# Tuning a nanobody against a DUF982 domain protein

The target is a DUF982 domain-containing protein from Hyphomicrobiales, or possibly one domain of it: MRDSWETPVKVMFNGDTRDSASTMDAADCVFSCCPEESGPVYDTAMRCFAEVFDERQSPTKARDAFVELIESSPSIEIVATR

The starting binder is a 118-residue nanobody: QVQLVESGGGLVQAGGSLRLSCVVSGSVFGGYLMGWYRQAPGKQRELVAAIHNGGNTFYVDSVKGRFTISKDNAKKTVYLQMNSLKPEDTADYFCNLYLRGRRPEIVWGQGTQVTVSS

Computed backbone of the complex, before any changes:
Amino acid sequence: MRDSWETPVKVMFNGDTRDSASTMDAADCVFSCCPEESGPVYDTAMRCFAEVFDERQSPTKARDAFVELIESSPSIEIVATR
Amino acid sequence: QVQLVESGGGLVQAGGSLRLSCVVSGSVFGGYLMGWYRQAPGKQRELVAAIHNGGNTFYVDSVKGRFTISKDNAKKTVYLQMNSLKPEDTADYFCNLYLRGRRPEIVWGQGTQVTVSS
Repeated sequence: MRDSWETPVKVMFNGDTRDSASTMDAADCVFSCCPEESGPVYDTAMRCFAEVFDERQSPTKARDAFVELIESSPSIEIVATR
Repeated sequence: QVQLVESGGGLVQAGGSLRLSCVVSGSVFGGYLMGWYRQAPGKQRELVAAIHNGGNTFYVDSVKGRFTISKDNAKKTVYLQMNSLKPEDTADYFCNLYLRGRRPEIVWGQGTQVTVSS
């Protein structure tokens, strides 16, 4: 499976947890949980996701961009990954 | 089987406007993400705008304030309203639909050409 991360990223938003295990999962998470985000980190993540969907970027890079975005976001936090 | 057909492209003078349409056929309109991308001659295809199933949107900096992505669920159509067009916006424009499931799938349209003359 091309768009699959070996180590999912688990996040908490409004008391609920969700796992992102792919670039598609991450994009859905960002649109659902971070609708008011902006700035260079947000833009970089969204462009990176789009490049993965166009098969021009590694899913690993998208995972890294997603983690960075979540770490910079005031409304969502990373729960320990396994 | 899901298919996407773009329309609304054409030749327009700088400063003008165009509205692109992407009609989704099949049983899965309202997928999780829909987007518009563009590819200028000799360049890689790039994201322009995206709209989530819940209505939230994203725009790249170069089009913010000029382009608007929207959708009409009844018509199974995603739109890109393009205002204040610049020669740099000249490209083939493609829509896509991101289908979520056990096997995620991305469906692309065939494209519609936009040419902005100076």

The site is mostly helical. The target offers a hydrophobic surface made of Met24, Ala27, Phe31, Tyr42, Met46, Ala50 and Phe53, along with Ser32 and the acidic Asp25, Asp28, Asp43 and Asp54. Its loops contribute Pro35 and Arg56. The nanobody meets this surface with its CDR loops and part of its framework.

Residues are numbered sequentially along each chain, not by an antibody scheme. Every structure and binding effect here is inferred by computation, and none has been measured. Each mutant is built on and compared with the reference, the best design so far.

## 1. Isoleucine 106 to asparagine

Ile106, in CDR3, rests against the target's Phe53. With asparagine there, the mutant scores below the reference and is set aside. The amide makes a hydrogen bond to the Phe53 backbone, which apparently does not repay the lost hydrophobic packing.

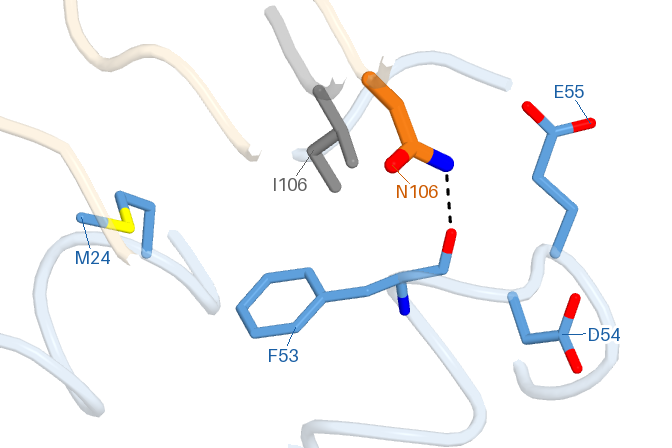
Isoleucine 106 to asparagine, with the old side chain in gray, the new one in orange, and target Met24, Phe53, Asp54 and Glu55 in blue. These views use one predicted model apiece and draw its polar contacts as dashes; some don't hold up in repeat predictions, and the text doesn't count them.

## 2. Leucine 33 to isoleucine

In CDR1, Leu33 touches the target's Phe31 and Phe53. Predicted affinity is about the same after the change, so leucine stays. Isoleucine keeps Phe31 and exchanges Phe53 for target Met24 and Ala27, probably an even trade of nonpolar surface.

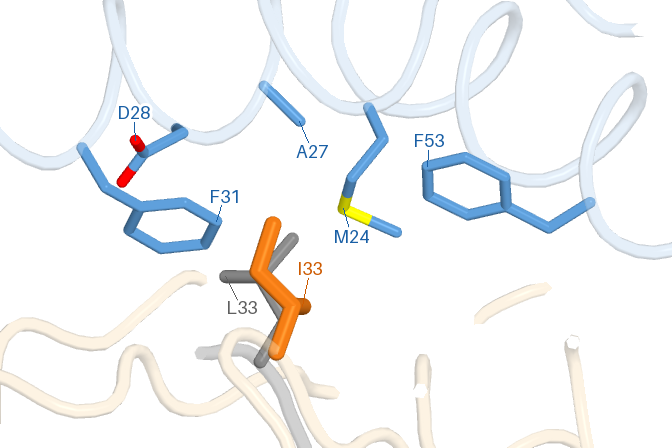
Leucine 33 to isoleucine, among target Met24, Ala27, Asp28, Phe31 and Phe53.

## 3. Phenylalanine 58 to alanine

The ring of Phe58, in CDR2, nestles among the target's Phe31, Tyr42 and Met46. The alanine mutant scores far below the reference, and the model cannot place it on the target with confidence. A methyl group presumably fills too little of this hydrophobic patch.

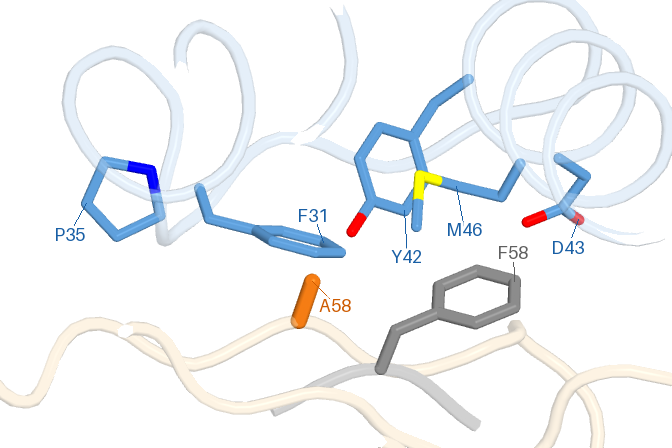
Phenylalanine 58 to alanine, with target Phe31, Pro35, Tyr42, Asp43 and Met46.

## 4. Glycine 31 to isoleucine

The binder's Gly31, in CDR1, has no consistent contact with the target. The mutant scores level with the reference and is not kept. Isoleucine finds no steady partner either, which may be why it matters little, although binder Arg100 now leans on target Met24.

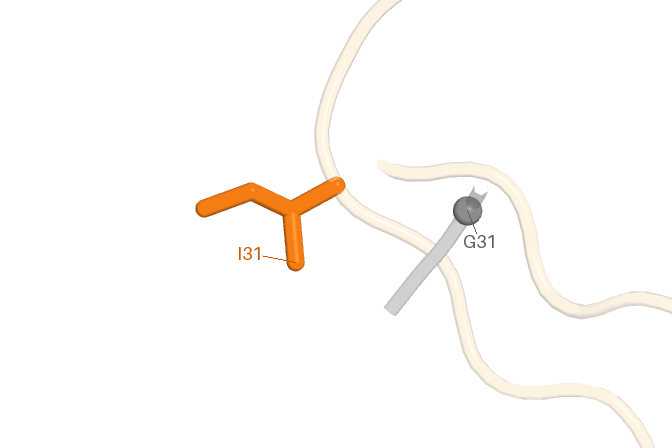
Glycine 31 to isoleucine, with no target residue near enough to draw.

## 5. Asparagine 56 to tryptophan

Asn56, in CDR2, hydrogen-bonds to the backbone of target Phe31 and lies against target Pro35. By the model, the tryptophan mutant is far less likely to bind. No reliable arrangement of the complex emerges. The indole is probably too bulky for a position so close to the target's main chain.

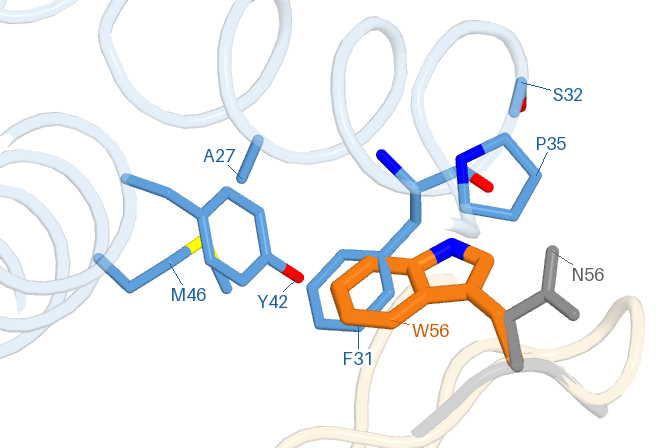
Asparagine 56 to tryptophan, laid onto the earlier design's pose, with target residues including Phe31, Ser32 and Pro35.

## 6. Tyrosine 98 to lysine

Tyr98, in CDR3, sits against the target's Met24. Predicted affinity is far lower with lysine, and the nanobody's placement becomes uncertain. A likely cause is the cost of bringing a charge out of water and onto a nonpolar surface.

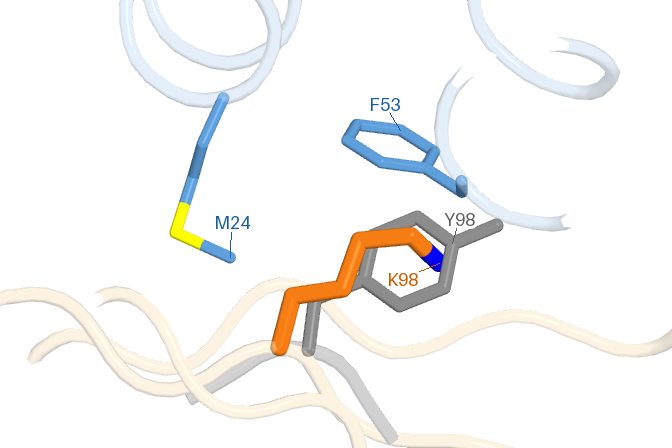
Tyrosine 98 to lysine, beside target Met24 and Phe53.

## 7. Tyrosine 98 to leucine

The same tyrosine, with its contact to target Met24, now becomes leucine. This mutant scores above the starting design and becomes the reference. Leu98 reaches target Phe53 as well as Met24, and binder Tyr32 gains a hydrogen bond to the Met24 backbone. A compact, branched side chain seems to fit here better than a ring, perhaps letting CDR1 settle closer.

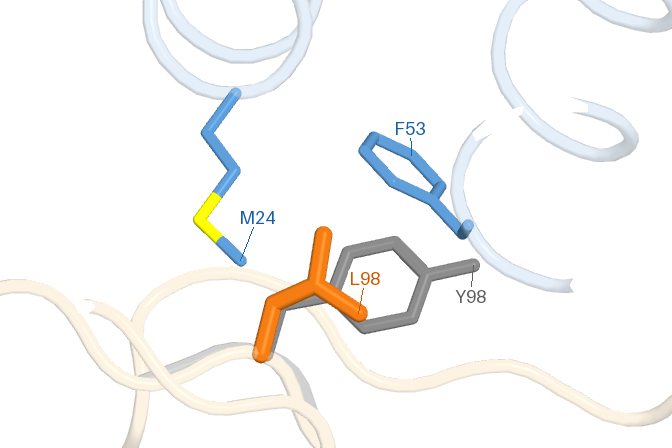
Tyrosine 98 to leucine, beside target Met24 and Phe53.

## 8. Phenylalanine 58 to leucine

With Leu98 in place, binder Phe58 still contacts the target's Phe31, Tyr42 and Met46. Changing it to leucine gives a much lower predicted affinity and no dependable model of the complex. Hydrophobicity alone appears insufficient, and the patch may need the reach and flat face of a ring.

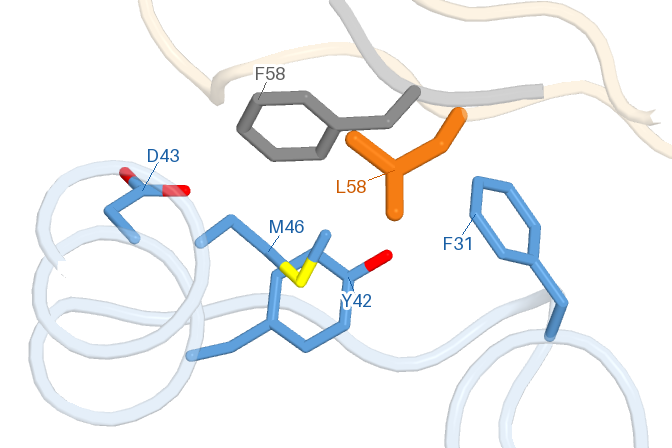
Phenylalanine 58 to leucine, with target Phe31, Tyr42, Asp43 and Met46.

## 9. Asparagine 56 to tryptophan, with Leu98

In the current reference, Asn56 retains its bond to the target's Phe31 backbone and its contact with Pro35. The tryptophan mutant scores far below it, again without a convincing docked position. Leu98 evidently does not offset the presumed crowding.

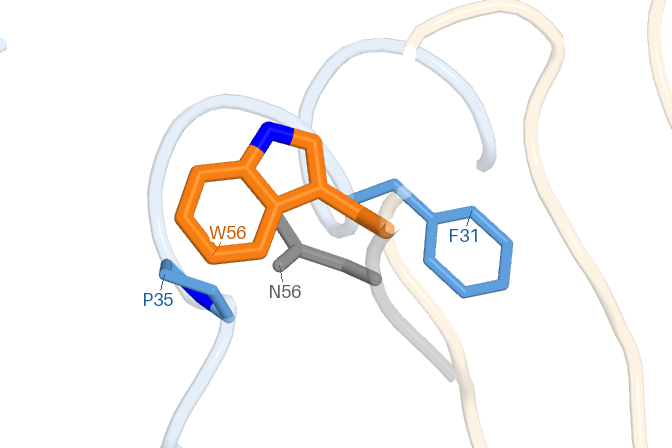
Asparagine 56 to tryptophan, next to target Phe31 and Pro35.

## 10. Phenylalanine 58 to tyrosine

This change adds a hydroxyl to the ring lying among target Phe31, Tyr42 and Met46. The model finds the mutant more likely to bind, so the reference now carries both Tyr58 and Leu98. Tyrosine preserves the ring's contacts and adds a hydrogen bond to target Asp43. The benefit plausibly comes from gaining a polar partner at no cost in packing.

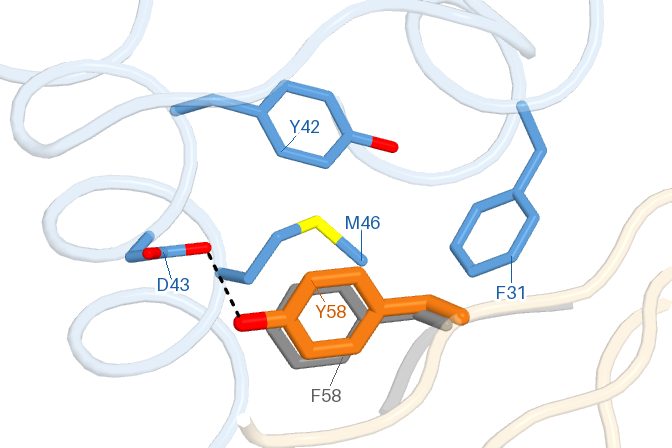
Phenylalanine 58 to tyrosine, with target Phe31, Tyr42, Asp43 and Met46.

## 11. Isoleucine 106 to asparagine, with Tyr58 and Leu98

Binder Ile106 now touches both Met24 and Phe53 of the target. Asparagine here scores far below the reference. It bonds to the Phe53 backbone as before, while binder Arg100 picks up target Met24 and binder Pro104 picks up target Asp3. However, the framework's Arg45 and Trp108 stop packing against target Asp54, and binder Ala50 leaves target Phe31. The isoleucine may help seat the wider interface in this design, which would explain the larger penalty.

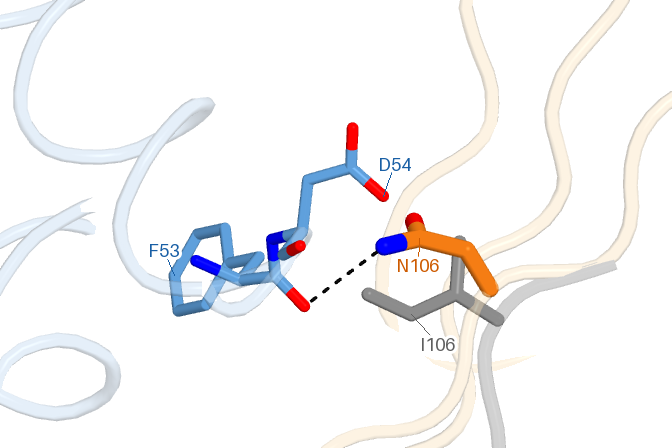
Isoleucine 106 to asparagine, with the old binder laid onto the new pose, near target Phe53 and Asp54.

## 12. Methionine 34 to valine

Met34 belongs to CDR1 but makes no lasting contact with the target. Predicted affinity is essentially unchanged with valine, and methionine is retained. Valine also stays out of the interface, so the position probably serves the nanobody's own fold.

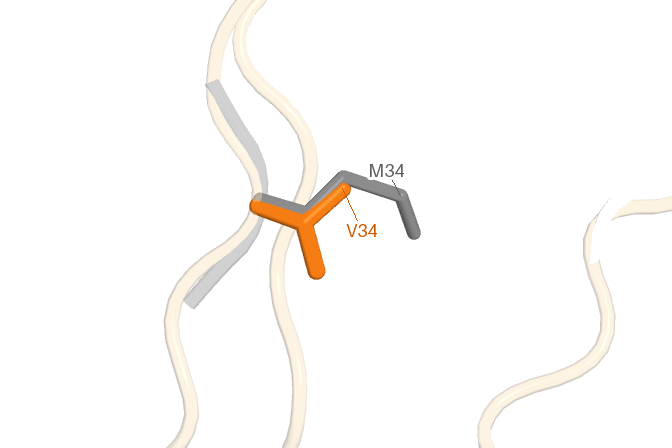
Methionine 34 to valine, with no target residue within drawing range.

## 13. Glutamate 105 to proline

Glu105, in CDR3, only grazes the target's Met24. The proline mutant is much less likely to bind, by the model, which settles on no clear complex. So faint a contact does not explain this. Proline restricts the backbone and may distort the loop that presents binder Pro104 and Ile106.

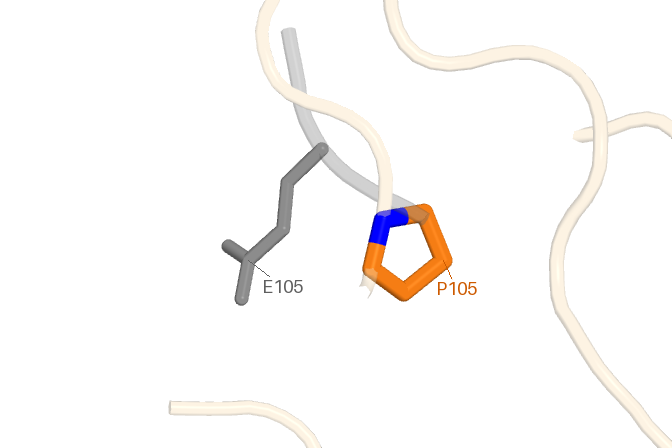
Glutamate 105 to proline, laid onto the earlier design's pose, with no target residue close enough to show.

## 14. Leucine 98 to arginine

Binder Leu98 lies against the target's Met24 and Phe53. With arginine, predicted affinity is far lower. The new side chain keeps both partners and forms a salt bridge with target Asp3. Binder Leu33 and His52 also gain packing on target Phe53 and Asp28, respectively, and binder Arg100 pairs with target Asp25.

Against this, binder Tyr32 loses its bond to the Met24 backbone, and binder Ala50 and Pro104 come away from target Phe31 and Met24. As with lysine, a charge on this nonpolar patch probably costs too much, whatever is gained nearby.

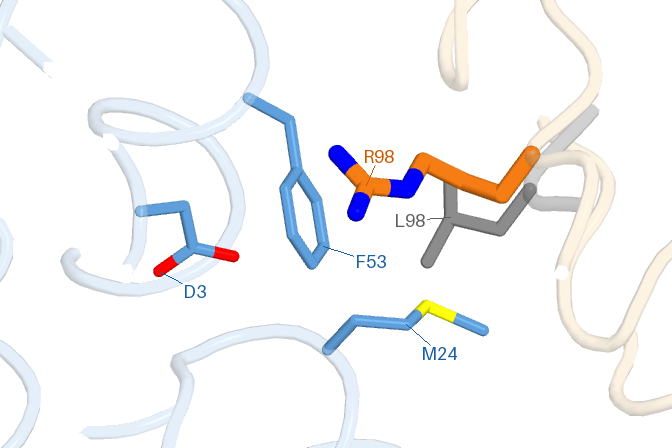
Leucine 98 to arginine, with target Asp3, Met24 and Phe53.

## 15. Asparagine 53 to tyrosine

The binder's Asn53, in CDR2, has no stable partner on the target. The mutant scores about even with the reference, which stands. Tyrosine just brushes target Asp28, seemingly too lightly to matter.

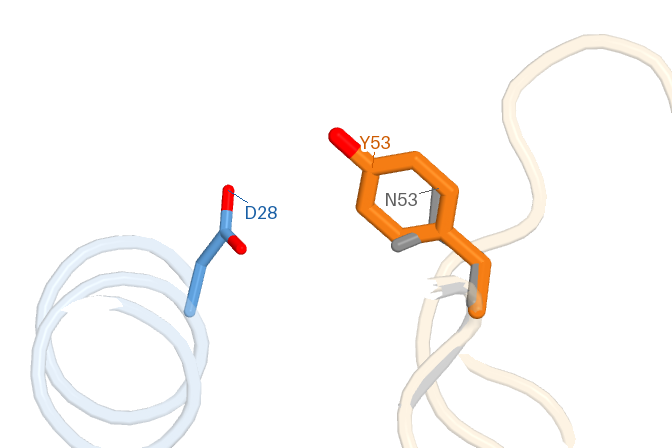
Asparagine 53 to tyrosine, near target Asp28.

## 16. Glutamate 105 to tyrosine

Here Glu105, with its glancing contact to target Met24, gives way to an aromatic ring. The result scores below the reference. Tyr105 does lie against Met24, but binder Pro104 no longer does, so the ring may simply displace a better contact.

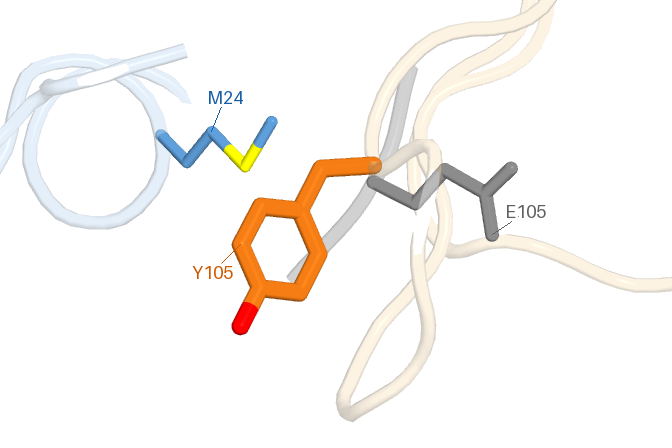
Glutamate 105 to tyrosine, near target Met24.

## 17. Leucine 98 to phenylalanine

Leu98, touching target Met24 and Phe53, is exchanged for a larger hydrophobic residue. Predicted affinity is lower, and leucine stays. Phenylalanine reaches the same partners, but binder Tyr32 loses its bond to the Met24 backbone and binder Trp108 parts from target Asp54. That bond is also absent with tyrosine at 98, suggesting that a ring here holds neighboring residues slightly off the target.

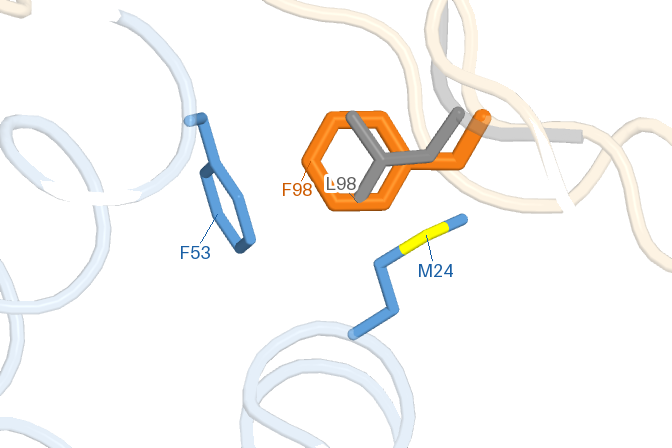
Leucine 98 to phenylalanine, beside target Met24 and Phe53.

## 18. Asparagine 56 to serine

This change shortens the side chain that bonds to the target's Phe31 backbone and touches its Pro35. By the model, the mutant is about as likely to bind as the reference, so asparagine remains. Serine keeps the hydrogen bond and gives up Pro35, which suggests that the proline contact is dispensable.

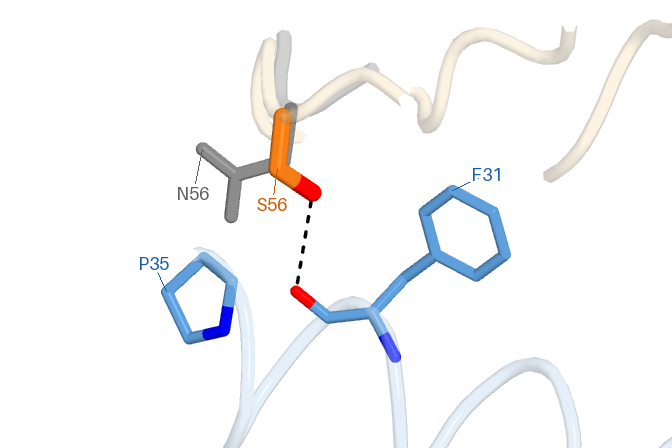
Asparagine 56 to serine, next to target Phe31 and Pro35.

## The final design and what the target wants

The best design is mutant 10, which combines tyrosine 98 to leucine with phenylalanine 58 to tyrosine. It scores above the starting nanobody, and its interface is predicted with confidence.

Its sequence is: QVQLVESGGGLVQAGGSLRLSCVVSGSVFGGYLMGWYRQAPGKQRELVAAIHNGGNTYYVDSVKGRFTISKDNAKKTVYLQMNSLKPEDTADYFCNLLLRGRRPEIVWGQGTQVTVSS

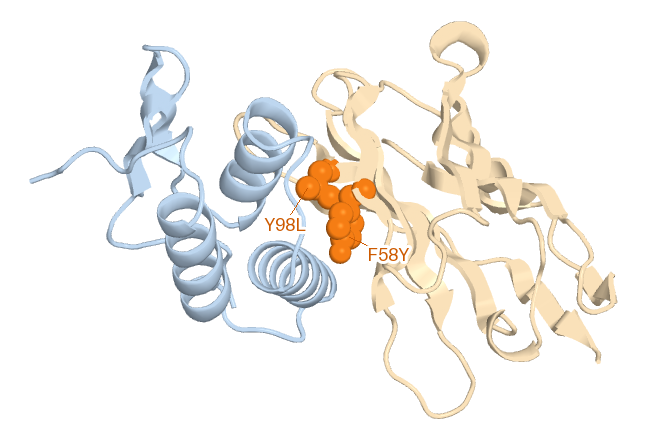
The final complex, with the target in pale blue, the binder in pale orange and the changed side chains, Tyr58 and Leu98, as orange spheres.

The predictions favor a close fit to two hydrophobic patches. Against the target's Phe31, Tyr42 and Met46, binder position 58 needs an aromatic ring, preferably tyrosine, which also reaches target Asp43. Against the target's Met24 and Phe53, they favor branched aliphatic side chains: leucine at binder position 98 and isoleucine at 106. Binder position 56 suits a small polar residue, asparagine or serine, that can bond to the target's Phe31 backbone.

Around these, binder His52 and Arg100 engage target Asp28, and binder Tyr32 bonds to the Met24 backbone. In the framework, Tyr37 and Leu47 cover target Ala50, while Gln44, Arg45 and Trp108 meet the target's Asp54 and Arg56 region. None of these binder residues is varied here, so their individual worth is untested. The changes tried at binder positions 31, 33, 34 and 53 make little predicted difference.

The predictions argue against removing the binder's ring at 58, putting a positive charge or a ring at 98, or introducing tryptophan at 56, asparagine at 106, or proline or tyrosine at 105. They favor a new polar contact when the hydrophobic packing around it stays intact.